# Nanobody edits against an anthozoan retrotransposon gag domain

The binder covered a surface formed mainly by two helical stretches and a loop of the target, a retrotransposon gag domain-containing protein from Anthozoa. This surface mixed acidic and basic side chains with aromatic and other nonpolar ones. All structures and outcomes here were computed, and none was backed by an experiment.

Target sequence: MALSGIELPVMQWDGENLKENWRRFKQHVELMFSGLLRSKNEAEKCSYLLIWVGQKGRDIYNTWSDISETNRGKLKTYYDRFEKHVNPKANPVFARYKFHNKIQGPTEPVEEFTTELQLLAQDCEFHDQNEMVRDRIVFGTNSNKVREKLIMEGAELTLEKAIQIARTYEKPKPNSKACLLKTRKKAFT

Starting nanobody (VHH, 126 residues): QVQLVESGGGLVQAGDSLRLSCAASGRSFSDYYMGWFRQALGKEREFVAVINWSGSSTYYTDSVKGRFTISRDNAKNTVYLQMNSLKPEDTAVYYCARALYLPEGTVGDEERYLYWGQGTQVTVSS

Backbone model:
Amino acid sequence: MALSGIELPVMQWDGENLKENWRRFKQHVELMFSGLLRSKNEAEKCSYLLIWVGQKGRDIYNTWSDISETNRGKLKTYYDRFEKHVNPKANPVFARYKFHNKIQGPTEPVEEFTTELQLLAQDCEFHDQNEMVRDRIVFGTNSNKVREKLIMEGAELTLEKAIQIARTYEKPKPNSKACLLKTRKKAFT
Amino acid sequence: QVQLVESGGGLVQAGDSLRLSCAASGRSFSDYYMGWFRQALGKEREFVAVINWSGSSTYYTDSVKGRFTISRDNAKNTVYLQMNSLKPEDTAVYYCARALYLPEGTVGDEERYLYWGQGTQVTVSS
């Protein structure tokens, strides 16, 4: 097959947005593996990936000393390691700050709010992310009704149930987010 | 419900020391702030001390500074209040409480503490 008009993947290791450069590079790599190179086995695809990451990518690869021979033939091994390199986890203290300051906007749907909390929690290194997200919903919800229902459920409430309650009672009372913490502290004993 | 169980209270004389303990259930203990409040007979419950999730920061009400020390052992899911130089005005029921997040200036805001123990009585005779 002619490769005319098809550019090979190239990873840009320099520049301001290494995470985005990797995302675009990986997308291009996967198109090659699903298209022109679909018949290659996984180990062969690993070799193509190491060619396309360039010398800087291979220098990074050469620092990896703890990969089994079996795992050297798996694309996931390389993807995980390069993704970790281009997107080191945020400082957990700052990530926790962002998490604890997230509130549901006046028109923000429950699904967007709870999804954002779960994404923020991923960088916080919490020992129980589901419990932390569940408790954050109590303080961050824009609905007094939801807050009251969550507090009434008590300490055995699951995250899944909390989200279900939030969906069930979502809106119609838009002005309840402003004054809620003064009256609810006894409900959790 | 989350279980916070205080222990170590009792009757002591002025000038004595006591150490209160609060055992917490679950594996998320080290994700939370832990605090102590107290309520004397006929009075509002008041903030005593709090410690952040790692133990790196502590805060005390003025009347106990220099006499009380809060500490935590995250491996044992336990927070402690060491009370030295006890005075009759320290007589109260002492409550352990757990908070999700305490920005500066909010350590005494009881509504931020979602989980509370049942309390342990400390009585200091003159």

Residues are numbered sequentially along each chain, without an antibody numbering scheme. One target helix ran from Val93 to Asn101, the loop included Glu125 to Asp128, and the other helix carried Glu131, Met132, Asp135 and Phe139. Each trial made one edit to the binder and was compared with the reference, the best design up to that point.

## CDR3 and CDR1 across the two helices

In trial 1, carrying Leu100Phe in CDR3, the binder formed a predicted interaction weaker than that of the reference. Leu100 had rested between the helices, against the target's His100, Met132, Asp135, Arg136 and Phe139. The variant could not be placed reliably, so its contacts were unknown. A rigid, wholly nonpolar ring may have been a poor match for this partly charged site.

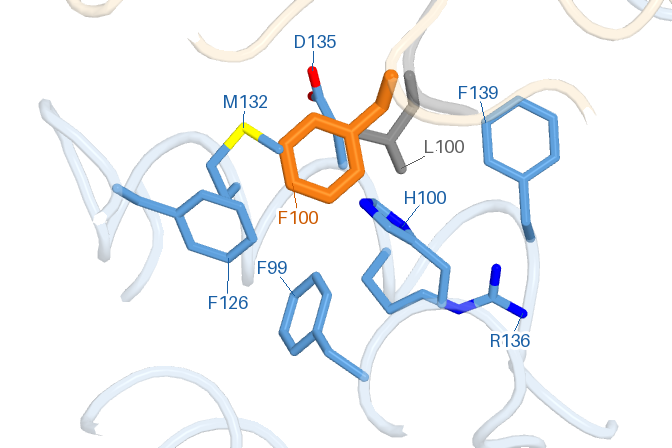
Leu100Phe laid onto the earlier pose, with the old side chain in gray, the new one in orange and target residues, including Met132, Asp135 and Phe139, in blue. Here and below, any dashes link polar atoms that lie close in one sampled model; the discussion ignores those that don't recur across predictions.

In trial 2, Tyr32His in CDR1 left the nanobody a weaker predicted binder. Tyr32 had lain against the target's Glu131 and Met132 and formed a hydrogen bond with Asp135. No dependable binding mode emerged for the variant. Histidine can also form hydrogen bonds, but it is shorter and may have been unable to reach the acid while covering the methionine.

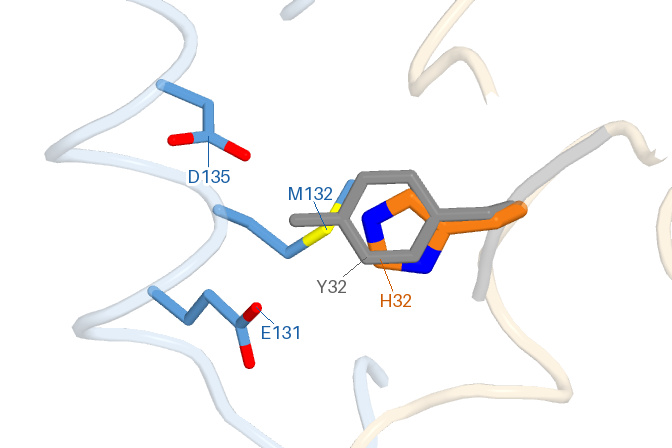
Tyr32His laid onto the earlier pose, beside the target's Glu131, Met132 and Asp135.

In trial 3, the binder bearing Leu114Trp in CDR3 underperformed the reference in the prediction. Leu114 had touched the target's Asp135 and Phe139, and with tryptophan the binder's position became uncertain. An indole can pair well with phenylalanine, but it was perhaps too bulky here.

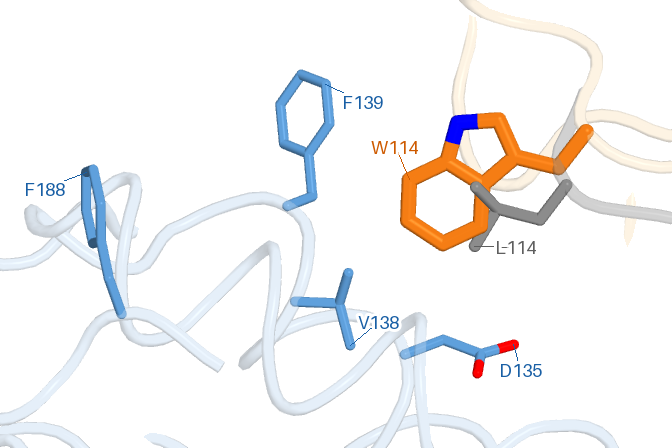
Leu114Trp near the target's Asp135, Val138, Phe139 and Phe188.

In trial 4, with Leu100His, the modelled interaction was stronger than that of the reference. Like leucine, the binder's new histidine touched the target's Met132, Asp135 and Phe139. It gave up the target's His100 and Arg136, reached Phe188 and added a hydrogen bond to Asp135. Since phenylalanine had done worse here, the benefit probably came from a compact ring with a polar nitrogen, more than from aromaticity itself.

The binder's CDR1 contacts changed as well. Tyr32 moved its hydrogen bond from Asp135 to Glu131 and stopped packing against that glutamate, while Asp31 lost a hydrogen bond to the target's His127 side chain. Leu100His was carried forward.

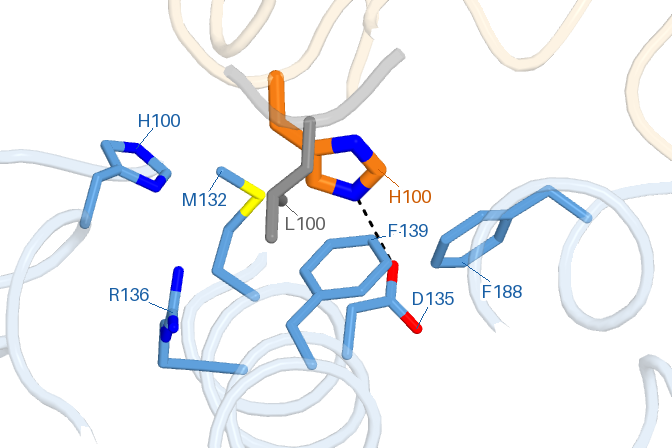
Leu100His among the target's His100, Met132, Asp135, Arg136, Phe139 and Phe188.

In trial 5, Tyr101Trp in CDR3 left the nanobody about as good a binder in the prediction. The binder's Tyr101 had leaned on the target's Tyr97 and His100, and tryptophan kept both contacts while extending to Arg96. The site appeared to accept either aromatic ring, with no clear return on the extra surface. The reference kept its tyrosine.

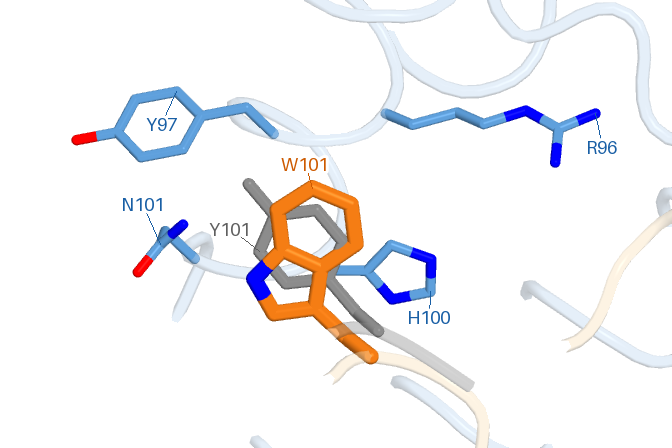
Tyr101Trp beside the target's Arg96, Tyr97, His100 and Asn101.

## CDR1 along the His127 loop

In trial 6, the binder bearing Asp31Tyr was predicted to fall far below the reference. Asp31 had made a salt bridge and a backbone hydrogen bond with the target's Arg96. It had also nestled against Phe126 and His127 and hydrogen-bonded to the backbone of His127 and Asp128. The variant had no trustworthy placement. A small carboxylate can pair with an arginine and accept bonds from backbone amides at once, which a large neutral ring was unlikely to reproduce.

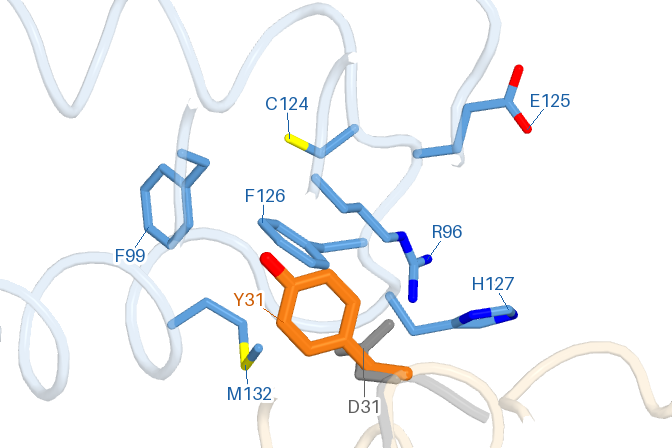
Asp31Tyr laid onto the earlier pose, near target residues including Arg96, Phe126, His127 and Met132.

In trial 7, carrying Ser30Leu, the binder formed a weaker computed interaction than the reference did. Ser30 had hydrogen-bonded to the target's His127, whereas leucine only rested against it. The binder's Asp31 regained its own hydrogen bond to His127, but this evidently did not compensate. A small polar side chain seemed to suit this spot better than a nonpolar one.

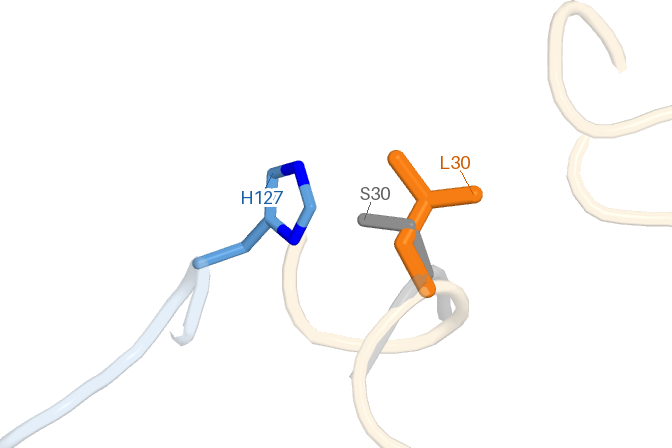
Ser30Leu next to the target's His127.

In trial 8, Asp31Leu left the nanobody a far weaker predicted binder, with no well-defined position on the target. Leucine is branched much like aspartate and is far closer to it in size than tyrosine is, yet it cannot form the salt bridge to the target's Arg96 or the bonds to the loop backbone. This suggested that the lost polar chemistry mattered, beyond any excess bulk.

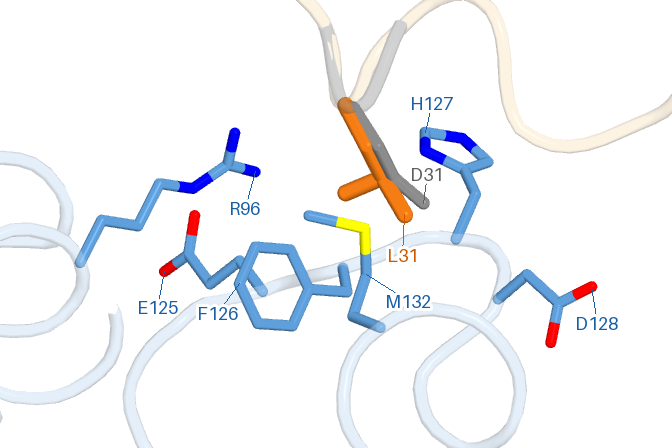
Asp31Leu laid onto the earlier pose, near the target's Arg96, Met132 and Glu125 to Asp128 loop.

In trial 9, the binder bearing Ser28Tyr underperformed the reference by a wide predicted margin. Ser28 had formed a hydrogen bond with the target's Glu131, and the variant could not be positioned with confidence. Tyrosine also has a hydroxyl, but holds it much farther from the backbone, so it may have overshot the glutamate or crowded the loop.

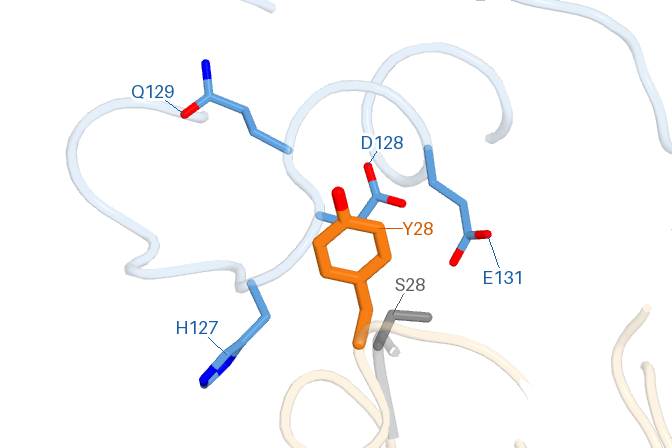
Ser28Tyr laid onto the earlier pose, by the target's His127, Asp128, Gln129 and Glu131.

## CDR2 and CDR1 around Arg96 and Glu131

In trial 10, with Ser54Asp in CDR2, the predicted interaction was stronger than that of the reference. Ser54 had made no consistent contact with the target, while aspartate touched Val93. The binder's neighbouring Trp53, already against Val93 and Arg96, now also met the target's Tyr97 and His100, and the backbone of the binder's Ser30 gained a hydrogen bond to Arg96.

The new aspartate formed no salt bridge, so the gain may have come indirectly, from a closer seating of the two CDRs on this helix. Ser54Asp joined Leu100His in the reference.

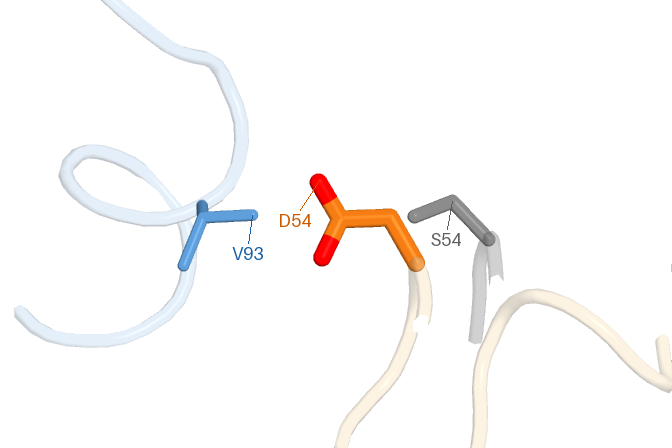
Ser54Asp beside the target's Val93.

In trial 11, Tyr32Arg left the nanobody a much weaker binder in the model. Tyr32 had hydrogen-bonded to the target's Glu131 and covered Met132. Arginine might have seemed a natural partner for that glutamate, but the binder docked differently. There the arginine formed a salt bridge with the target's Glu116 and sat close to the like charges of Lys98 and Lys102. A flexible cation apparently could not stand in for the tyrosine ring.

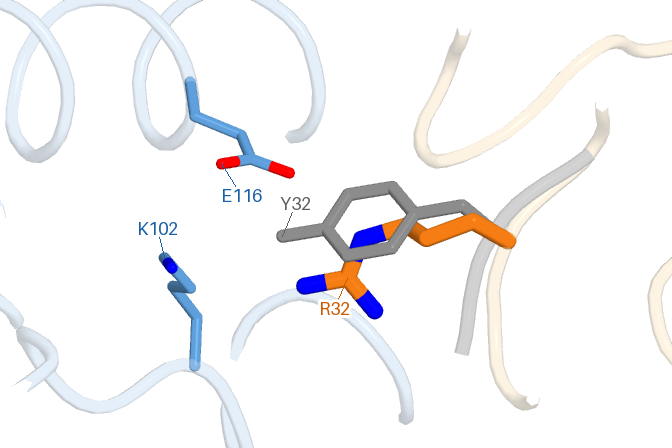
Tyr32Arg with the old binder laid onto the new pose, near the target's Lys102 and Glu116.

In trial 12, the binder bearing Trp53Asp was computed to perform far worse than the reference. Trp53 had spread across the target's Val93, Arg96, Tyr97 and His100. With aspartate the binder took another orientation, in which the new residue paired with the target's Lys98. Losing the broad indole face probably removed a main support on this helix, and one salt bridge did not make up for it.

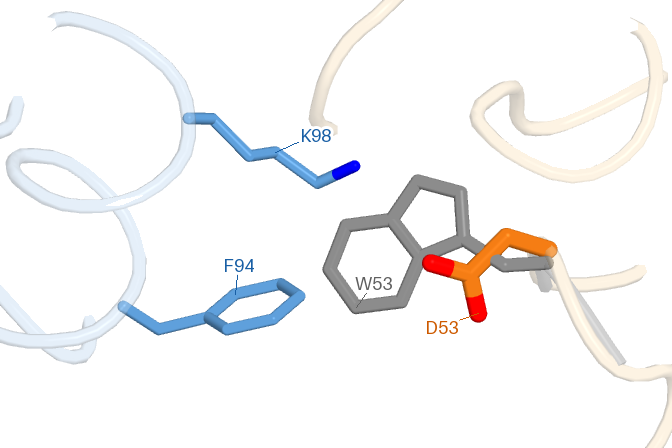
Trp53Asp with the old binder laid onto the new pose, near the target's Phe94 and Lys98.

In trial 13, carrying Asp31Ile, the binder formed a predicted interaction far weaker than that of the reference. Asp31 had kept its salt bridge to the target's Arg96 and its bonds to the loop backbone, and had touched Phe126, His127 and Met132. It had also lain near the like charge of Glu131. Isoleucine removed that possible repulsion but gave no credible complex. As with tyrosine and leucine, the likely cost was the carboxylate's network.

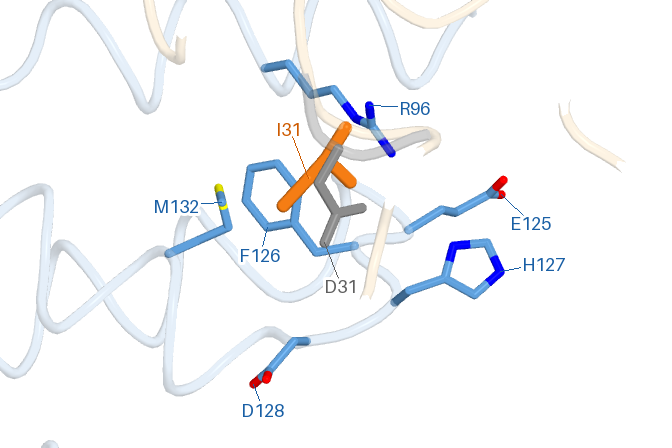
Asp31Ile laid onto the earlier pose, near the target's Arg96, Phe126, His127, Asp128 and Met132.

In trial 14, Tyr32Leu left the nanobody a far poorer predicted binder, and its placement was unresolved. Leucine could in principle have kept a nonpolar contact with the target's Met132, but had no way to hydrogen-bond to Glu131. Together with histidine and arginine, it suggested that the site favored a ring with a far-reaching hydroxyl.

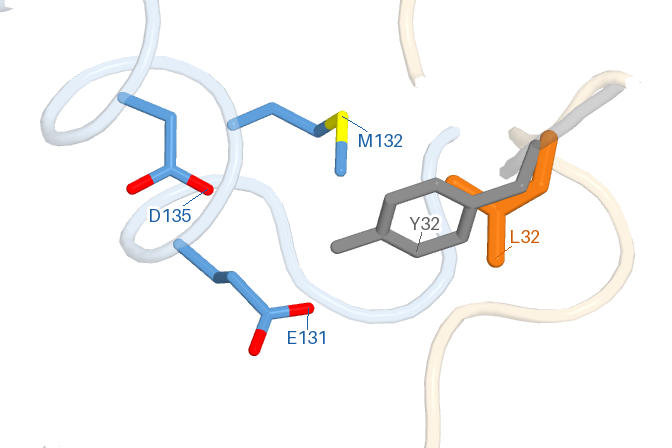
Tyr32Leu laid onto the earlier pose, beside the target's Glu131, Met132 and Asp135.

## The CDR3 flank and the acidic helix face

In trial 15, the binder bearing Tyr115Lys outperformed the reference in the prediction. In the starting design, Tyr115 had hydrogen-bonded to the target's Arg134 and Asp135 and touched Ala155, but by this stage it had no persistent contact. Lysine had none either, so the contacts did not explain the gain. Tyr115Lys was carried forward with Leu100His/Ser54Asp.

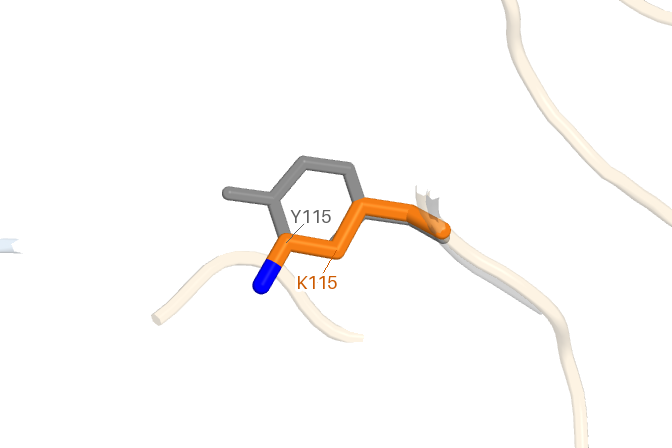
Tyr115Lys, with no target residue close enough to be drawn.

In trial 16, with Tyr32Pro, the modelled interaction was far weaker than that of the reference, and no reliable arrangement was found. Proline lacked both the hydroxyl that had bonded to the target's Glu131 and the aromatic ring that had covered Met132. Its constrained backbone may also have distorted CDR1.

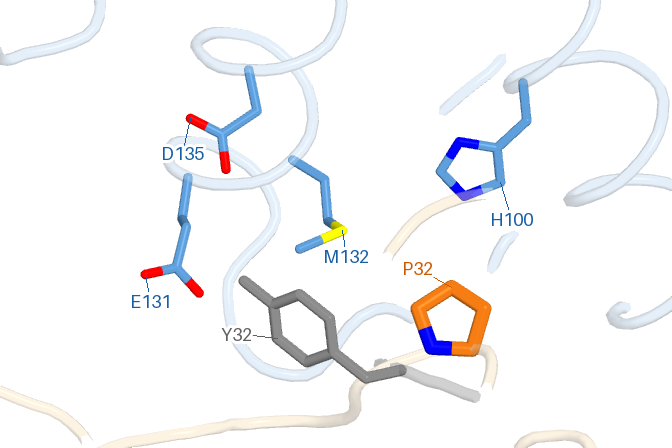
Tyr32Pro laid onto the earlier pose, near the target's His100, Glu131, Met132 and Asp135.

## The resulting complex

The best design overall carried Ser54Asp/Leu100His/Tyr115Lys. It was predicted to be far better than the starting nanobody, although confidence in its interface was only moderate.

Final sequence: QVQLVESGGGLVQAGDSLRLSCAASGRSFSDYYMGWFRQALGKEREFVAVINWDGSSTYYTDSVKGRFTISRDNAKNTVYLQMNSLKPEDTAVYYCARAHYLPEGTVGDEERYLKWGQGTQVTVSS

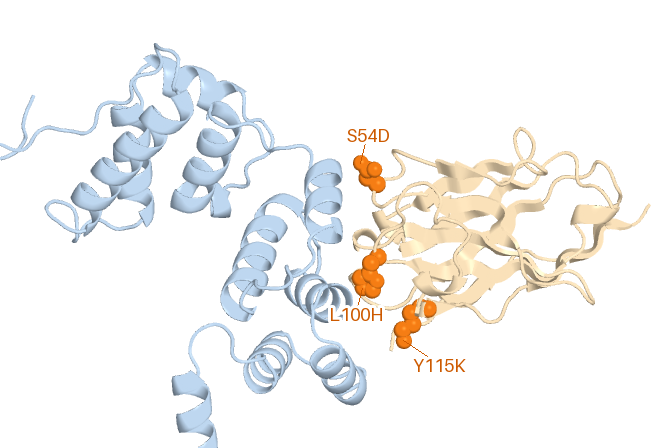
The whole final complex, with the target in pale blue, the binder in pale orange and the side chains changed by Ser54Asp/Leu100His/Tyr115Lys as orange spheres.

## What the target wants from a binder

The predictions favored an interface built on the binder's Asp31, Tyr32 and Trp53. Position 31 called for a small acid linking the target's Arg96 to the backbone of His127 and Asp128. Position 32 called for tyrosine, bonding to Glu131 while covering Met132, and position 53 for a broad aromatic face along the helix from Val93 to His100. Serines at binder positions 28 and 30 suited the edge by Glu131 and His127, though only one alternative was tried at each.

In CDR3, the predictions favored histidine at 100, touching the target's Met132 and Phe139 while bonding to Asp135. They accepted tyrosine or tryptophan at 101 and preferred leucine to tryptophan at 114. Aspartate at 54 and lysine at 115 both helped at positions that had lacked a stable contact, the lysine for unknown reasons.

The predictions argued against trading polar contacts in CDR1 for hydrophobic bulk, against larger rings that offered no hydrogen bond at position 100, and against replacing Tyr32 or Trp53 with a charged residue simply because an opposite charge lay nearby.